Target, damage-inducible protein DinI: MRIEICIAKEKMTKMPTGAVDALKEELTRRISKRYDDVEVIVKSASNDGLTILRAVDKESAQEFVQETLQNVWETADDWFIH

Starting antibody Fv: VH: EVQLVESGGGLVQPGGSLRLSCAASGFILSTYDIHWVRQAPGKGLEWVGWINVSAEFIDYADSVKGRFTISADTSKNTAYLQMNSLRAEDTAVYYCARIDVKSGYWGQGTLVTVSS VL: DIQMTQSPSSLSASVGDRVTITCRASQDIDKYLAWYQQKPGKAPKLLIYSATSLDSGVPSRFSGSGSGTDFTLTISSLQPEDFATYYCQQTATGRLTFGQGTKVEIK

Co-folded model of the target and the binder:
């Protein structure tokens, strides 16, 4: 399963240093608990976006990944700062 | 062991061009934020720009935007700083660094002198 | 961009003195602040990250405090090897900015 996360360029310039790599690692860790062969890609774009490729159950995977991404953003103090 | 080694510094005339290299070892360069930071003789540290290859992201300080270009060659695990239209105020030691919230790995620096 | 204002620009001190250097950010940067030490002819060396956390191998006489906009680096008992220039750096955005530096000289 391949997960592509697009972050608007203006948002990316406001993220803490190293946040892109840390986000990729944390998402990979959480999503790998439920899915095999997880590849997370985080990149800049014109607009925010989420794309899931090579998922058996695309609708369930999209819901889980969206919830996971939201939770990761809301709890950044817990996993990113330390 | 994380290491960064800058090279390509030297003497160049105003209006000239120079390309610096940042060879990385001990990590995959394309997955991290790689910064260029410069220090004029006897002065403080000045951020120049940053690249993250995997994120397809590059940004520049206003003082160098339009004159400097950051790039990377992932097959060589190396970042580059192409400096064009050089000015006397670009004279500095240039560092490349892998910087995140919890760490900072710096190269030894390479000197660029812009003088007639 | 986030401006970092460091004070003092320089100071003179003796071995054994307590040294305090301050850094102010132009906006709230939470704990996204690092302190660096630089000796002549050398690259900056990380001392403190996340405002208060000592980097590996840094002597315990170094400590950092603060959050938000006001930050302090303290050297509790200055040693001969501590004569250097110190910089604060914000890590709250990828457009990095540094304080102008504080030169610590022998009295």
């Amino acid at each position: 399963m391949r997960i592509e996360i697009c972050i608007a360029k203006e948002k990316m310039t406001k993220m803490p240093t190293g946040a892109v790599d840390a986000l990729k690692e944390e998402l990979t860790r959480r999503i790998s608990k439920r899915y095999d062969d997880v590849e997370v890609i985080v990149k800049s774009a014109s607009n925010d976006g989420l794309t899931i490729l090579r998922a058996v159950d695309k609708e369930s995977a999209q819901e889980f990944v969206q919830e996971t991404l939201q939770n990761v953003w809301e709890t950044a103090d817990d996993w990113f700062i330390h | 062991e994380v290491q960064l080694v800058e090279s390509g510094g030297g003497l160049v005339q105003p209006g000239g061009s120079l390309r610096l290299s940042c060879a990385a070892s001990g990590f995959i360069l394309s997955t991290y934020d790689i910064h260029w930071v410069r220090q004029a003789p006897g002065k403080g540290l000045e951020w120049v720009g940053w690249i993250n290859v995997s994120a397809e992201f590059i940004d520049y300080a206003d003082s160098v935007k339009g004159r400097f270009t950051i790039s990377a060659d992932t097959s060589k695990n190396t970042a580059y700083l192409q400096m064009n239209s050089l000015r006397a105020e670009d004279t500095a030691v240039y560092y490349c660094a892998r910087i995140d919230v919890k760490s900072g790995y710096w190269g030894q620096g390479t000197l660029v002198t812009v003088s007639s | 961009d986030i401006q970092m204002t460091q004070s003092p620009s320089s100071l003179s001190a003796s071995v054994g003195d307590r040294v305090t250097i301050t850094c102010r950010a132009s906006q709230d940067i939470d704990k996204y602040l690092a302190w660096y030490q630089q000796k002549p002819g050398k690259a900056p060396k990380l001392l403190i990250y996340s405002a208060t956390s000592l980097d590996s191998g840094v002597p315990s006489r170094f400590s950092g405090s603060g959050s938000g906009t006001d930050f302090t680096l303290t050297i509790s008992s200055l040693q001969p090897e501590d004569f250097a220039t110190y910089y604060c750096q914000q890590t709250a955005t990828g457009r990095l900015t540094f304080g102008q530096g504080t030169k610590v000289e022998i009295k």

The site centred on a DinI loop running from Met15 to Gly18, flanked by helical residues, the strand residue Ser44 and the C-terminal segment. In the starting design, both CDR3 loops gathered around Thr17, VH CDR2 lay against Met12 and Ser44, and VL CDR1 covered Phe80 and Ile81. Antibody residues carry the prefix VH or VL and are numbered sequentially along each chain; unprefixed residues belong to DinI.

Nothing was assayed, and all structures and effects on binding were a model's predictions. Each design was made from and compared with the best so far, called the reference.

## Design 1: VH 55 and VL 91

Judged against the starting reference, VH Ala55→Glu/VL Thr91→Tyr conferred diminished predicted binding. VH Ala55 had rested on Met12 and hydrogen-bonded through its backbone to Ser44, while VL Thr91 had paired backbone to backbone with Thr17. The variant could not be placed reliably. Larger side chains may have crowded these close approaches, but neither change was tested alone.

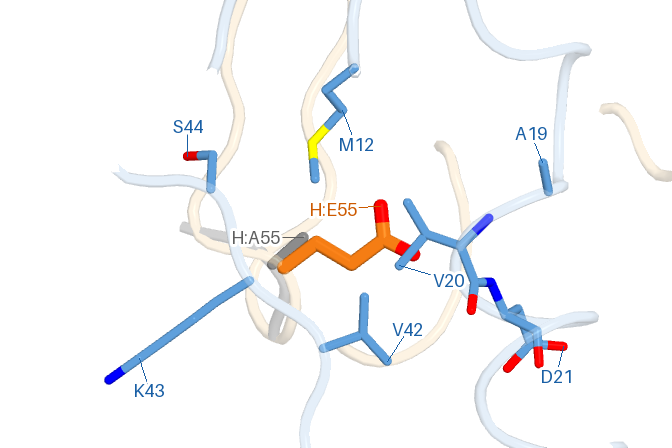
VH Ala55→Glu is laid onto the reference pose near Met12, Val20 and Ser44, with the old side chain gray, the new one orange and target residues blue. Each close-up shows one of several predicted models, with close polar atoms joined by dashes; the discussion ignores those that don't recur across predictions.

## Design 2: VL 32 and VL 94

With VL Tyr32→Arg/VL Gly94→Gln in place, DinI was predicted to be engaged about as well as by the reference. The arginine kept the tyrosine's contact with Pro16 but lost Phe80 and Ile81. The glutamine retained the backbone hydrogen bond to Met15 and added one to Thr13. Elsewhere, VH lost packing against Met12 and hydrogen bonds to Thr17 and His82. Gains and losses may have cancelled, and neither change was kept.

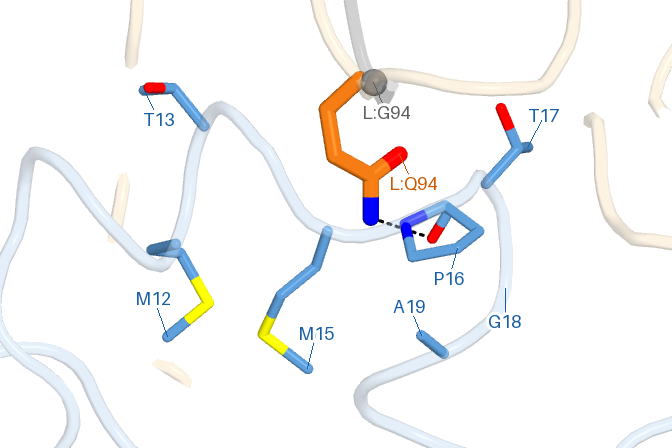
VL Gly94→Gln is shown beside Thr13, Met15 and Thr17.

## Design 3: VL 92 and VL 94

For VL Ala92→Leu/VL Gly94→Gln, the computed verdict was detrimental. VL Ala92 had only grazed Lys14, Met15 and Pro16, and VL Gly94 had bonded to the Met15 backbone. No dependable structure emerged. Because the glutamine had been tolerated in design 2, suspicion fell on the bulk of the leucine, although its effect was not isolated.

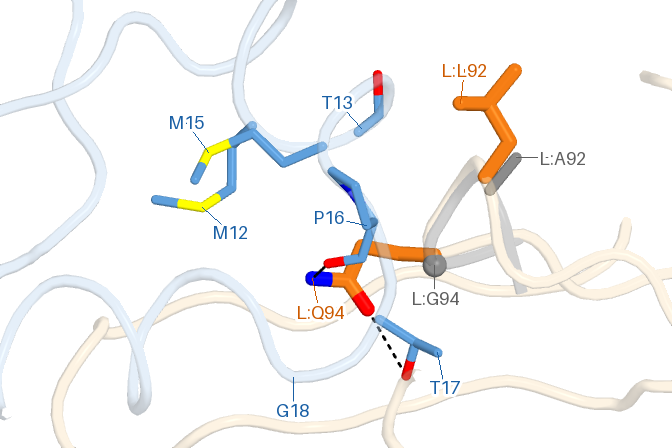
VL Ala92→Leu/VL Gly94→Gln appears with Thr13, Met15 and Pro16.

## Design 4: VH 55 and VL 96

Relative to the reference, VH Ala55→Pro/VL Leu96→Ile weakened predicted binding. The alanine had hydrogen-bonded to Ser44 and the leucine had packed against Thr17; the new arrangement was uncertain. Proline lacks an amide hydrogen and restricts the backbone, so it could have disturbed the pairing with Ser44. The differently branched isoleucine could also have contributed.

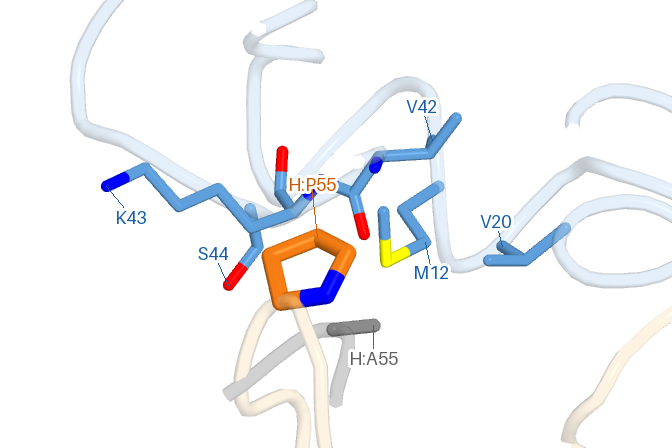
VH Ala55→Pro is superimposed on the reference pose beside Met12 and Ser44.

## Design 5: VH 55 and VH 59

With VH Ala55→Phe/VH Asp59→Val, modelled engagement was poorer than with the reference. VH Ala55 had sat close against Met12 and Ser44, whereas VH Asp59 had merely brushed Thr13. The model settled on no clear pose. Three replacements of the alanine had now accompanied losses, suggesting limited room, though each came with a second change.

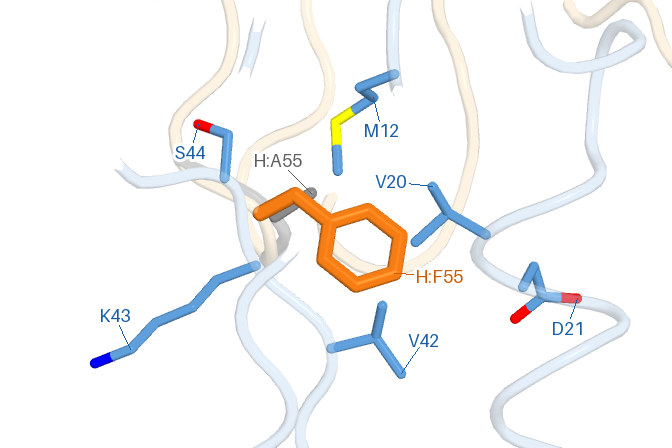
VH Ala55→Phe is laid onto the reference pose among Met12, Val20 and Ser44.

## Design 6: VH 57

The single change VH Phe57→Ser was predicted to be detrimental. The ring had packed against Lys9, Met12, Thr13 and Ser44, spanning helix and strand. The variant's own contacts could not be established, but a small polar serine was unlikely to replace so broad a nonpolar surface. The starting design remained the reference.

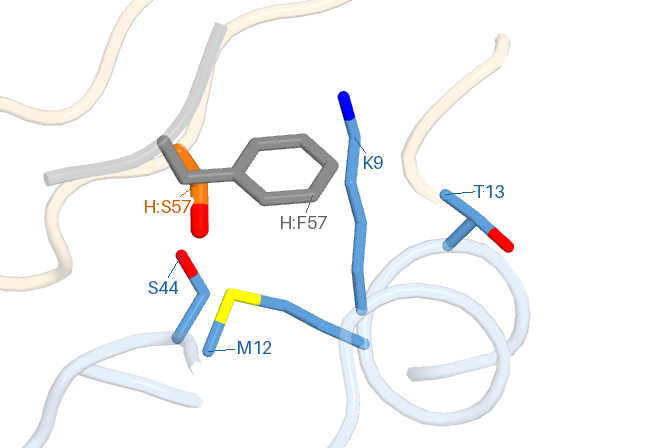
VH Phe57→Ser is set on the reference pose with Lys9, Met12, Thr13 and Ser44.

## Design 7: VH 31

Judged against the reference, VH Thr31→Asp conferred improved predicted binding. Both old and new residues made only glancing contact with Asp21 and Lys24, and VH Ala55 lost its packing against Met12, so the contacts did not explain the gain. Attraction between the carboxylate and Lys24 was one possibility. The change was carried forward.

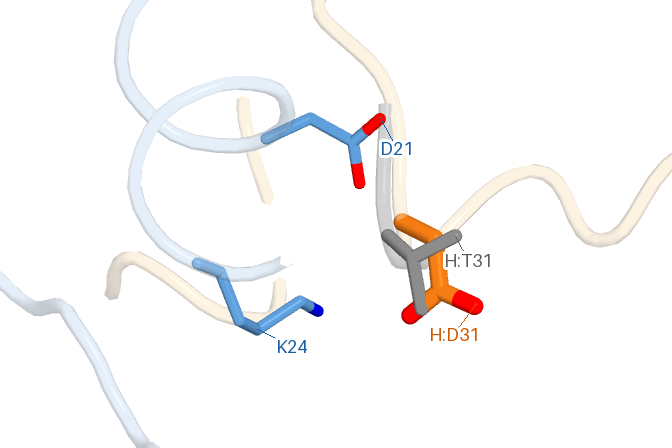
VH Thr31→Asp is shown near Asp21 and Lys24.

## Design 8: VH 32 and VH 54

With VH Tyr32→Lys/VH Ser54→His in place, DinI was predicted to be engaged better than by the reference. In that reference the tyrosine scarcely reached Asp21, whereas the lysine packed against it and formed a salt bridge. The serine had skimmed Lys24, Val42 and Lys43, and the histidine stayed in faint contact with the latter two. The charge pair was the likelier explanation, but the effects were not separated. Both changes entered the reference.

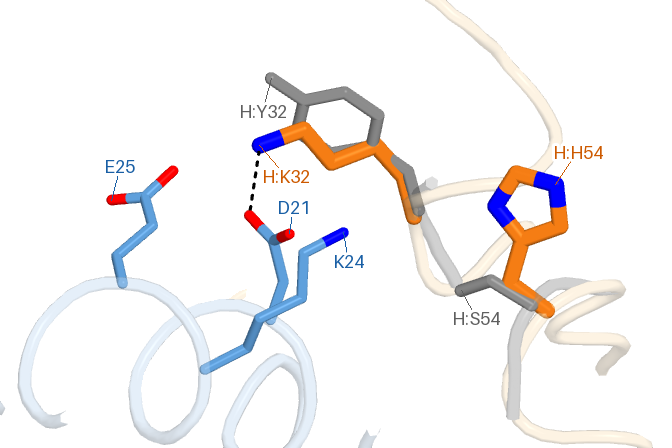
VH Tyr32→Lys/VH Ser54→His appears with Asp21, Lys24 and Glu25.

## Design 9: VL 92

The computed verdict on VL Ala92→Gly was strongly detrimental. The alanine's slight contacts with Lys14, Met15 and Pro16 did not account for so large a loss, and the variant had no trustworthy pose. Glycine may have loosened a loop whose backbone bonded to DinI on either side. Together with design 3, this suggested a position suited to a small side chain that still restrained the backbone.

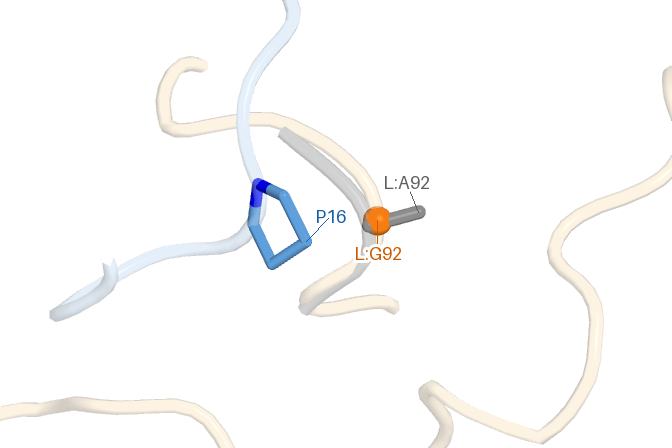
VL Ala92→Gly is overlaid on the reference pose beside Pro16.

## Design 10: VL 32 and VL 94

Compared with the reference, VL Tyr32→Phe/VL Gly94→Pro diminished predicted binding. Phenylalanine preserved the packing against Pro16, Phe80 and Ile81. Proline met Thr13 but gave up the backbone hydrogen bond to Met15, and VL Thr93 lost its contact with Lys14. A new salt bridge between VH Lys32 and Glu25 evidently did not compensate. The contacts pointed toward the proline, which cannot donate a backbone hydrogen bond, without proving it responsible.

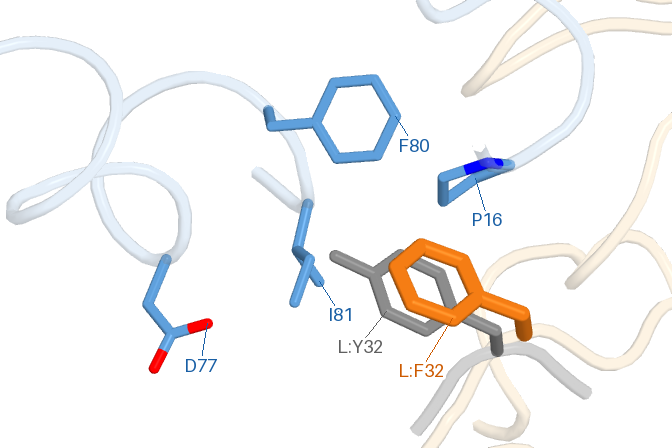
VL Tyr32→Phe is shown with Pro16, Asp77, Phe80 and Ile81.

## Design 11: VH 50 and VL 30

With VH Trp50→Leu/VL Asp30→Arg, modelled engagement was better than with the reference. The aspartate had lain close to the like charge of Asp77; the arginine formed a salt bridge with it, and VL Tyr32 gained a hydrogen bond to the same residue. The tryptophan had only brushed Met12 and Thr13, and the leucine made no persistent contact. Turning repulsion into attraction plausibly explained the gain, although the leucine's share was unknown. Both changes were retained.

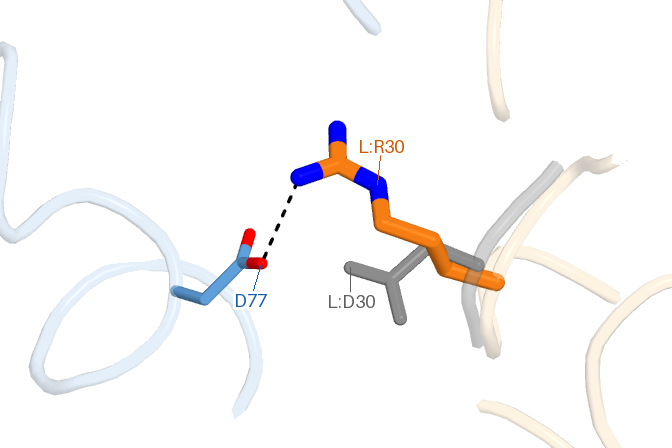
VL Asp30→Arg is shown beside Asp77.

## Design 12: VH 33 and VH 100

VH Asp33→Asn/VH Asp100→Gln was predicted to be strongly detrimental. VH Asp33 had hydrogen-bonded to the Gly18 backbone, which the asparagine only grazed. The glutamine, replacing a residue with marginal contacts, packed against Gly18 and bonded to Asp21, while VH Ala55 lost a contact with Val20. A carboxylate is a stronger acceptor than an amide, so the lost bond may have outweighed the new contacts, or the glutamine may itself have shifted the fit.

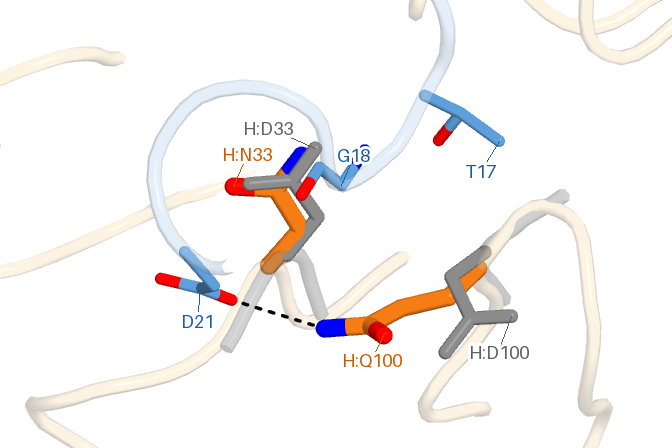
VH Asp33→Asn/VH Asp100→Gln appears with Thr17, Gly18 and Asp21.

## Design 13: VH 32 and VH 99

Against the reference, VH Lys32→Tyr/VH Ile99→Thr conferred greatly diminished predicted binding. The lysine had formed the salt bridge to Asp21, and the isoleucine backbone had bonded to Thr17. The variant could not be positioned with confidence. Removing the charge probably hurt, consistent with design 8, but the smaller, more polar threonine might also have unsettled VH CDR3.

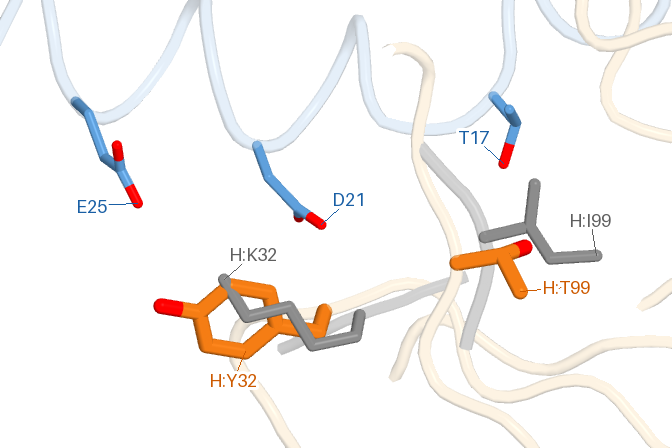
VH Lys32→Tyr/VH Ile99→Thr is shown with Thr17, Asp21 and Glu25.

## Design 14: VH 57 and VL 96

With VH Phe57→Gln/VL Leu96→Gly in place, DinI was predicted to be engaged far less well than by the reference. The phenylalanine had covered Lys9, Met12 and Thr13, and the leucine had lain against Thr17. No reliable pose was obtained. Loss of nonpolar packing at two separate patches was a reasonable explanation, in keeping with design 6.

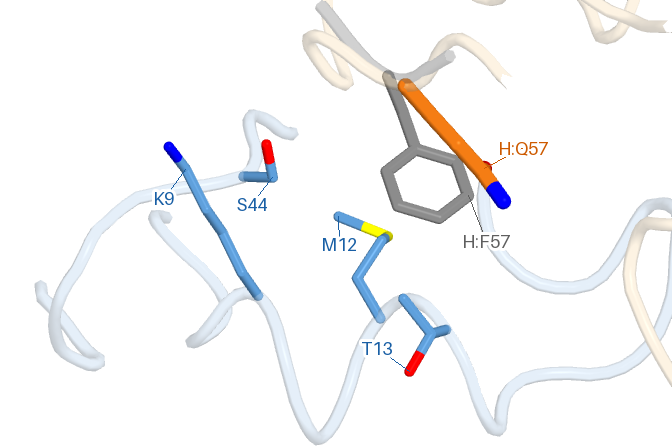
VH Phe57→Gln appears among Lys9, Met12, Thr13 and Ser44.

## Design 15: VH 100 and VL 30

For VH Asp100→Arg/VL Arg30→Ile, the computed verdict was strongly detrimental. Where the aspartate had hardly touched Thr17 and Gly18, the new arginine paired with Glu25 and bonded to the His82 backbone. A salt bridge from VH Glu56 to Lys43 and further contacts with Thr17 also appeared. However, the isoleucine abandoned Asp77, VH Lys32 lost its bridge to Asp21, VH His35 its bond to Thr17, and VH Ala55 its packing against Val20. The interactions surrendered apparently mattered more than those acquired.

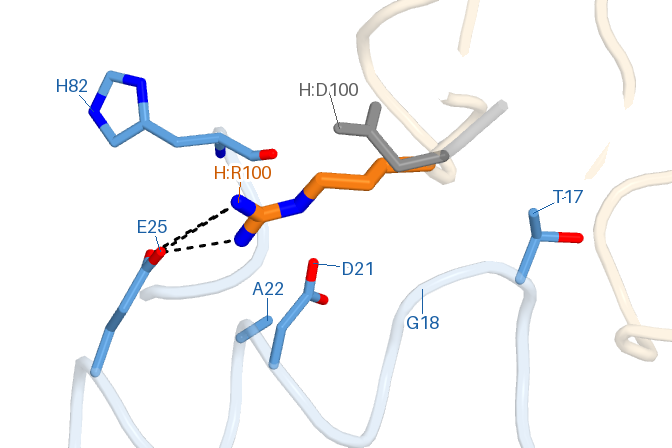
VH Asp100→Arg is shown with Thr17, Asp21, Glu25 and His82.

## Design 16: VH 35

Judged against the reference, VH His35→Ile sharply reduced predicted binding. The histidine had hydrogen-bonded to Thr17, which the isoleucine barely reached. Contacts around Thr17 rearranged: VH Ile99 exchanged a backbone hydrogen bond for packing, VL Thr91 lost its packing, and VL Thr93 gained a backbone hydrogen bond. This lone change suggested that Thr17 needed a polar partner here.

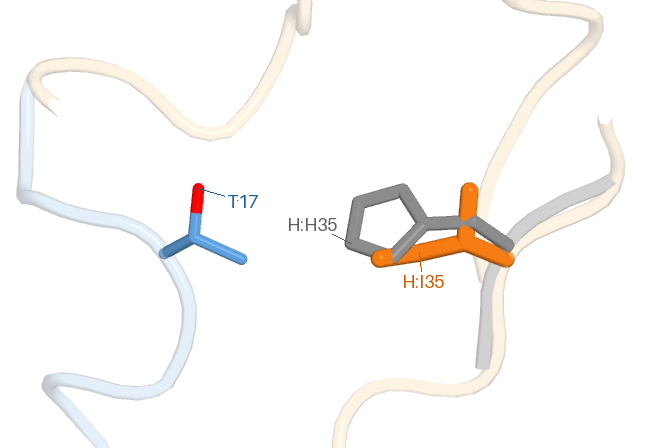
VH His35→Ile is shown beside Thr17.

## The resulting Fv

Design 11 was the best overall, and its predicted binding was far better than that of the start. It carried VH Thr31→Asp/VH Tyr32→Lys/VH Trp50→Leu/VH Ser54→His/VL Asp30→Arg. Its interface was modelled with confidence and included a salt bridge from VH Asp31 to Lys24, supporting the electrostatic reading of design 7.

Final sequence: VH: EVQLVESGGGLVQPGGSLRLSCAASGFILSDKDIHWVRQAPGKGLEWVGLINVHAEFIDYADSVKGRFTISADTSKNTAYLQMNSLRAEDTAVYYCARIDVKSGYWGQGTLVTVSS VL: DIQMTQSPSSLSASVGDRVTITCRASQDIRKYLAWYQQKPGKAPKLLIYSATSLDSGVPSRFSGSGSGTDFTLTISSLQPEDFATYYCQQTATGRLTFGQGTKVEIK

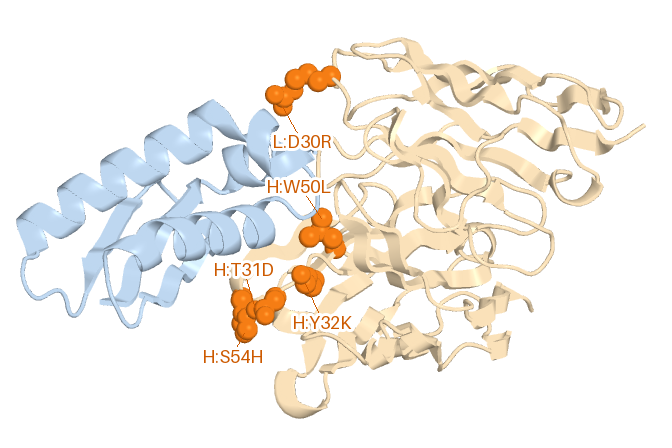
The whole final complex is shown with DinI pale blue, the Fv pale orange and the side chains that differ from the start as orange spheres.

## What DinI asked of a binder

At the centre, the predictions favored a close, partly polar fit around the target loop, with VH His35 bonding to Thr17, the VH Asp33 carboxylate to Gly18, and the backbones of VL Thr91 and VL Gly94 to Thr17 and Met15. Nonpolar packing came from VH Phe57 over Lys9, Met12 and Thr13, and from VL Leu96 against Thr17. VL Tyr32 covered Pro16, Phe80 and Ile81, although arginine was tolerated there in one pairing. At the rim, the predictions favored complementary charges: an acid at VH 31 for Lys24, and bases at VH 32 for Asp21 and VL 30 for Asp77.

They disfavored polar replacements of the VH 57 ring, a nonpolar residue at VH 35 and glycine at VL 92. On the weaker evidence of paired changes, they also argued against enlarging the alanines at VH 55 and VL 92, placing proline at VH 55 or VL 94, and lengthening VH Asp100, even where new contacts resulted.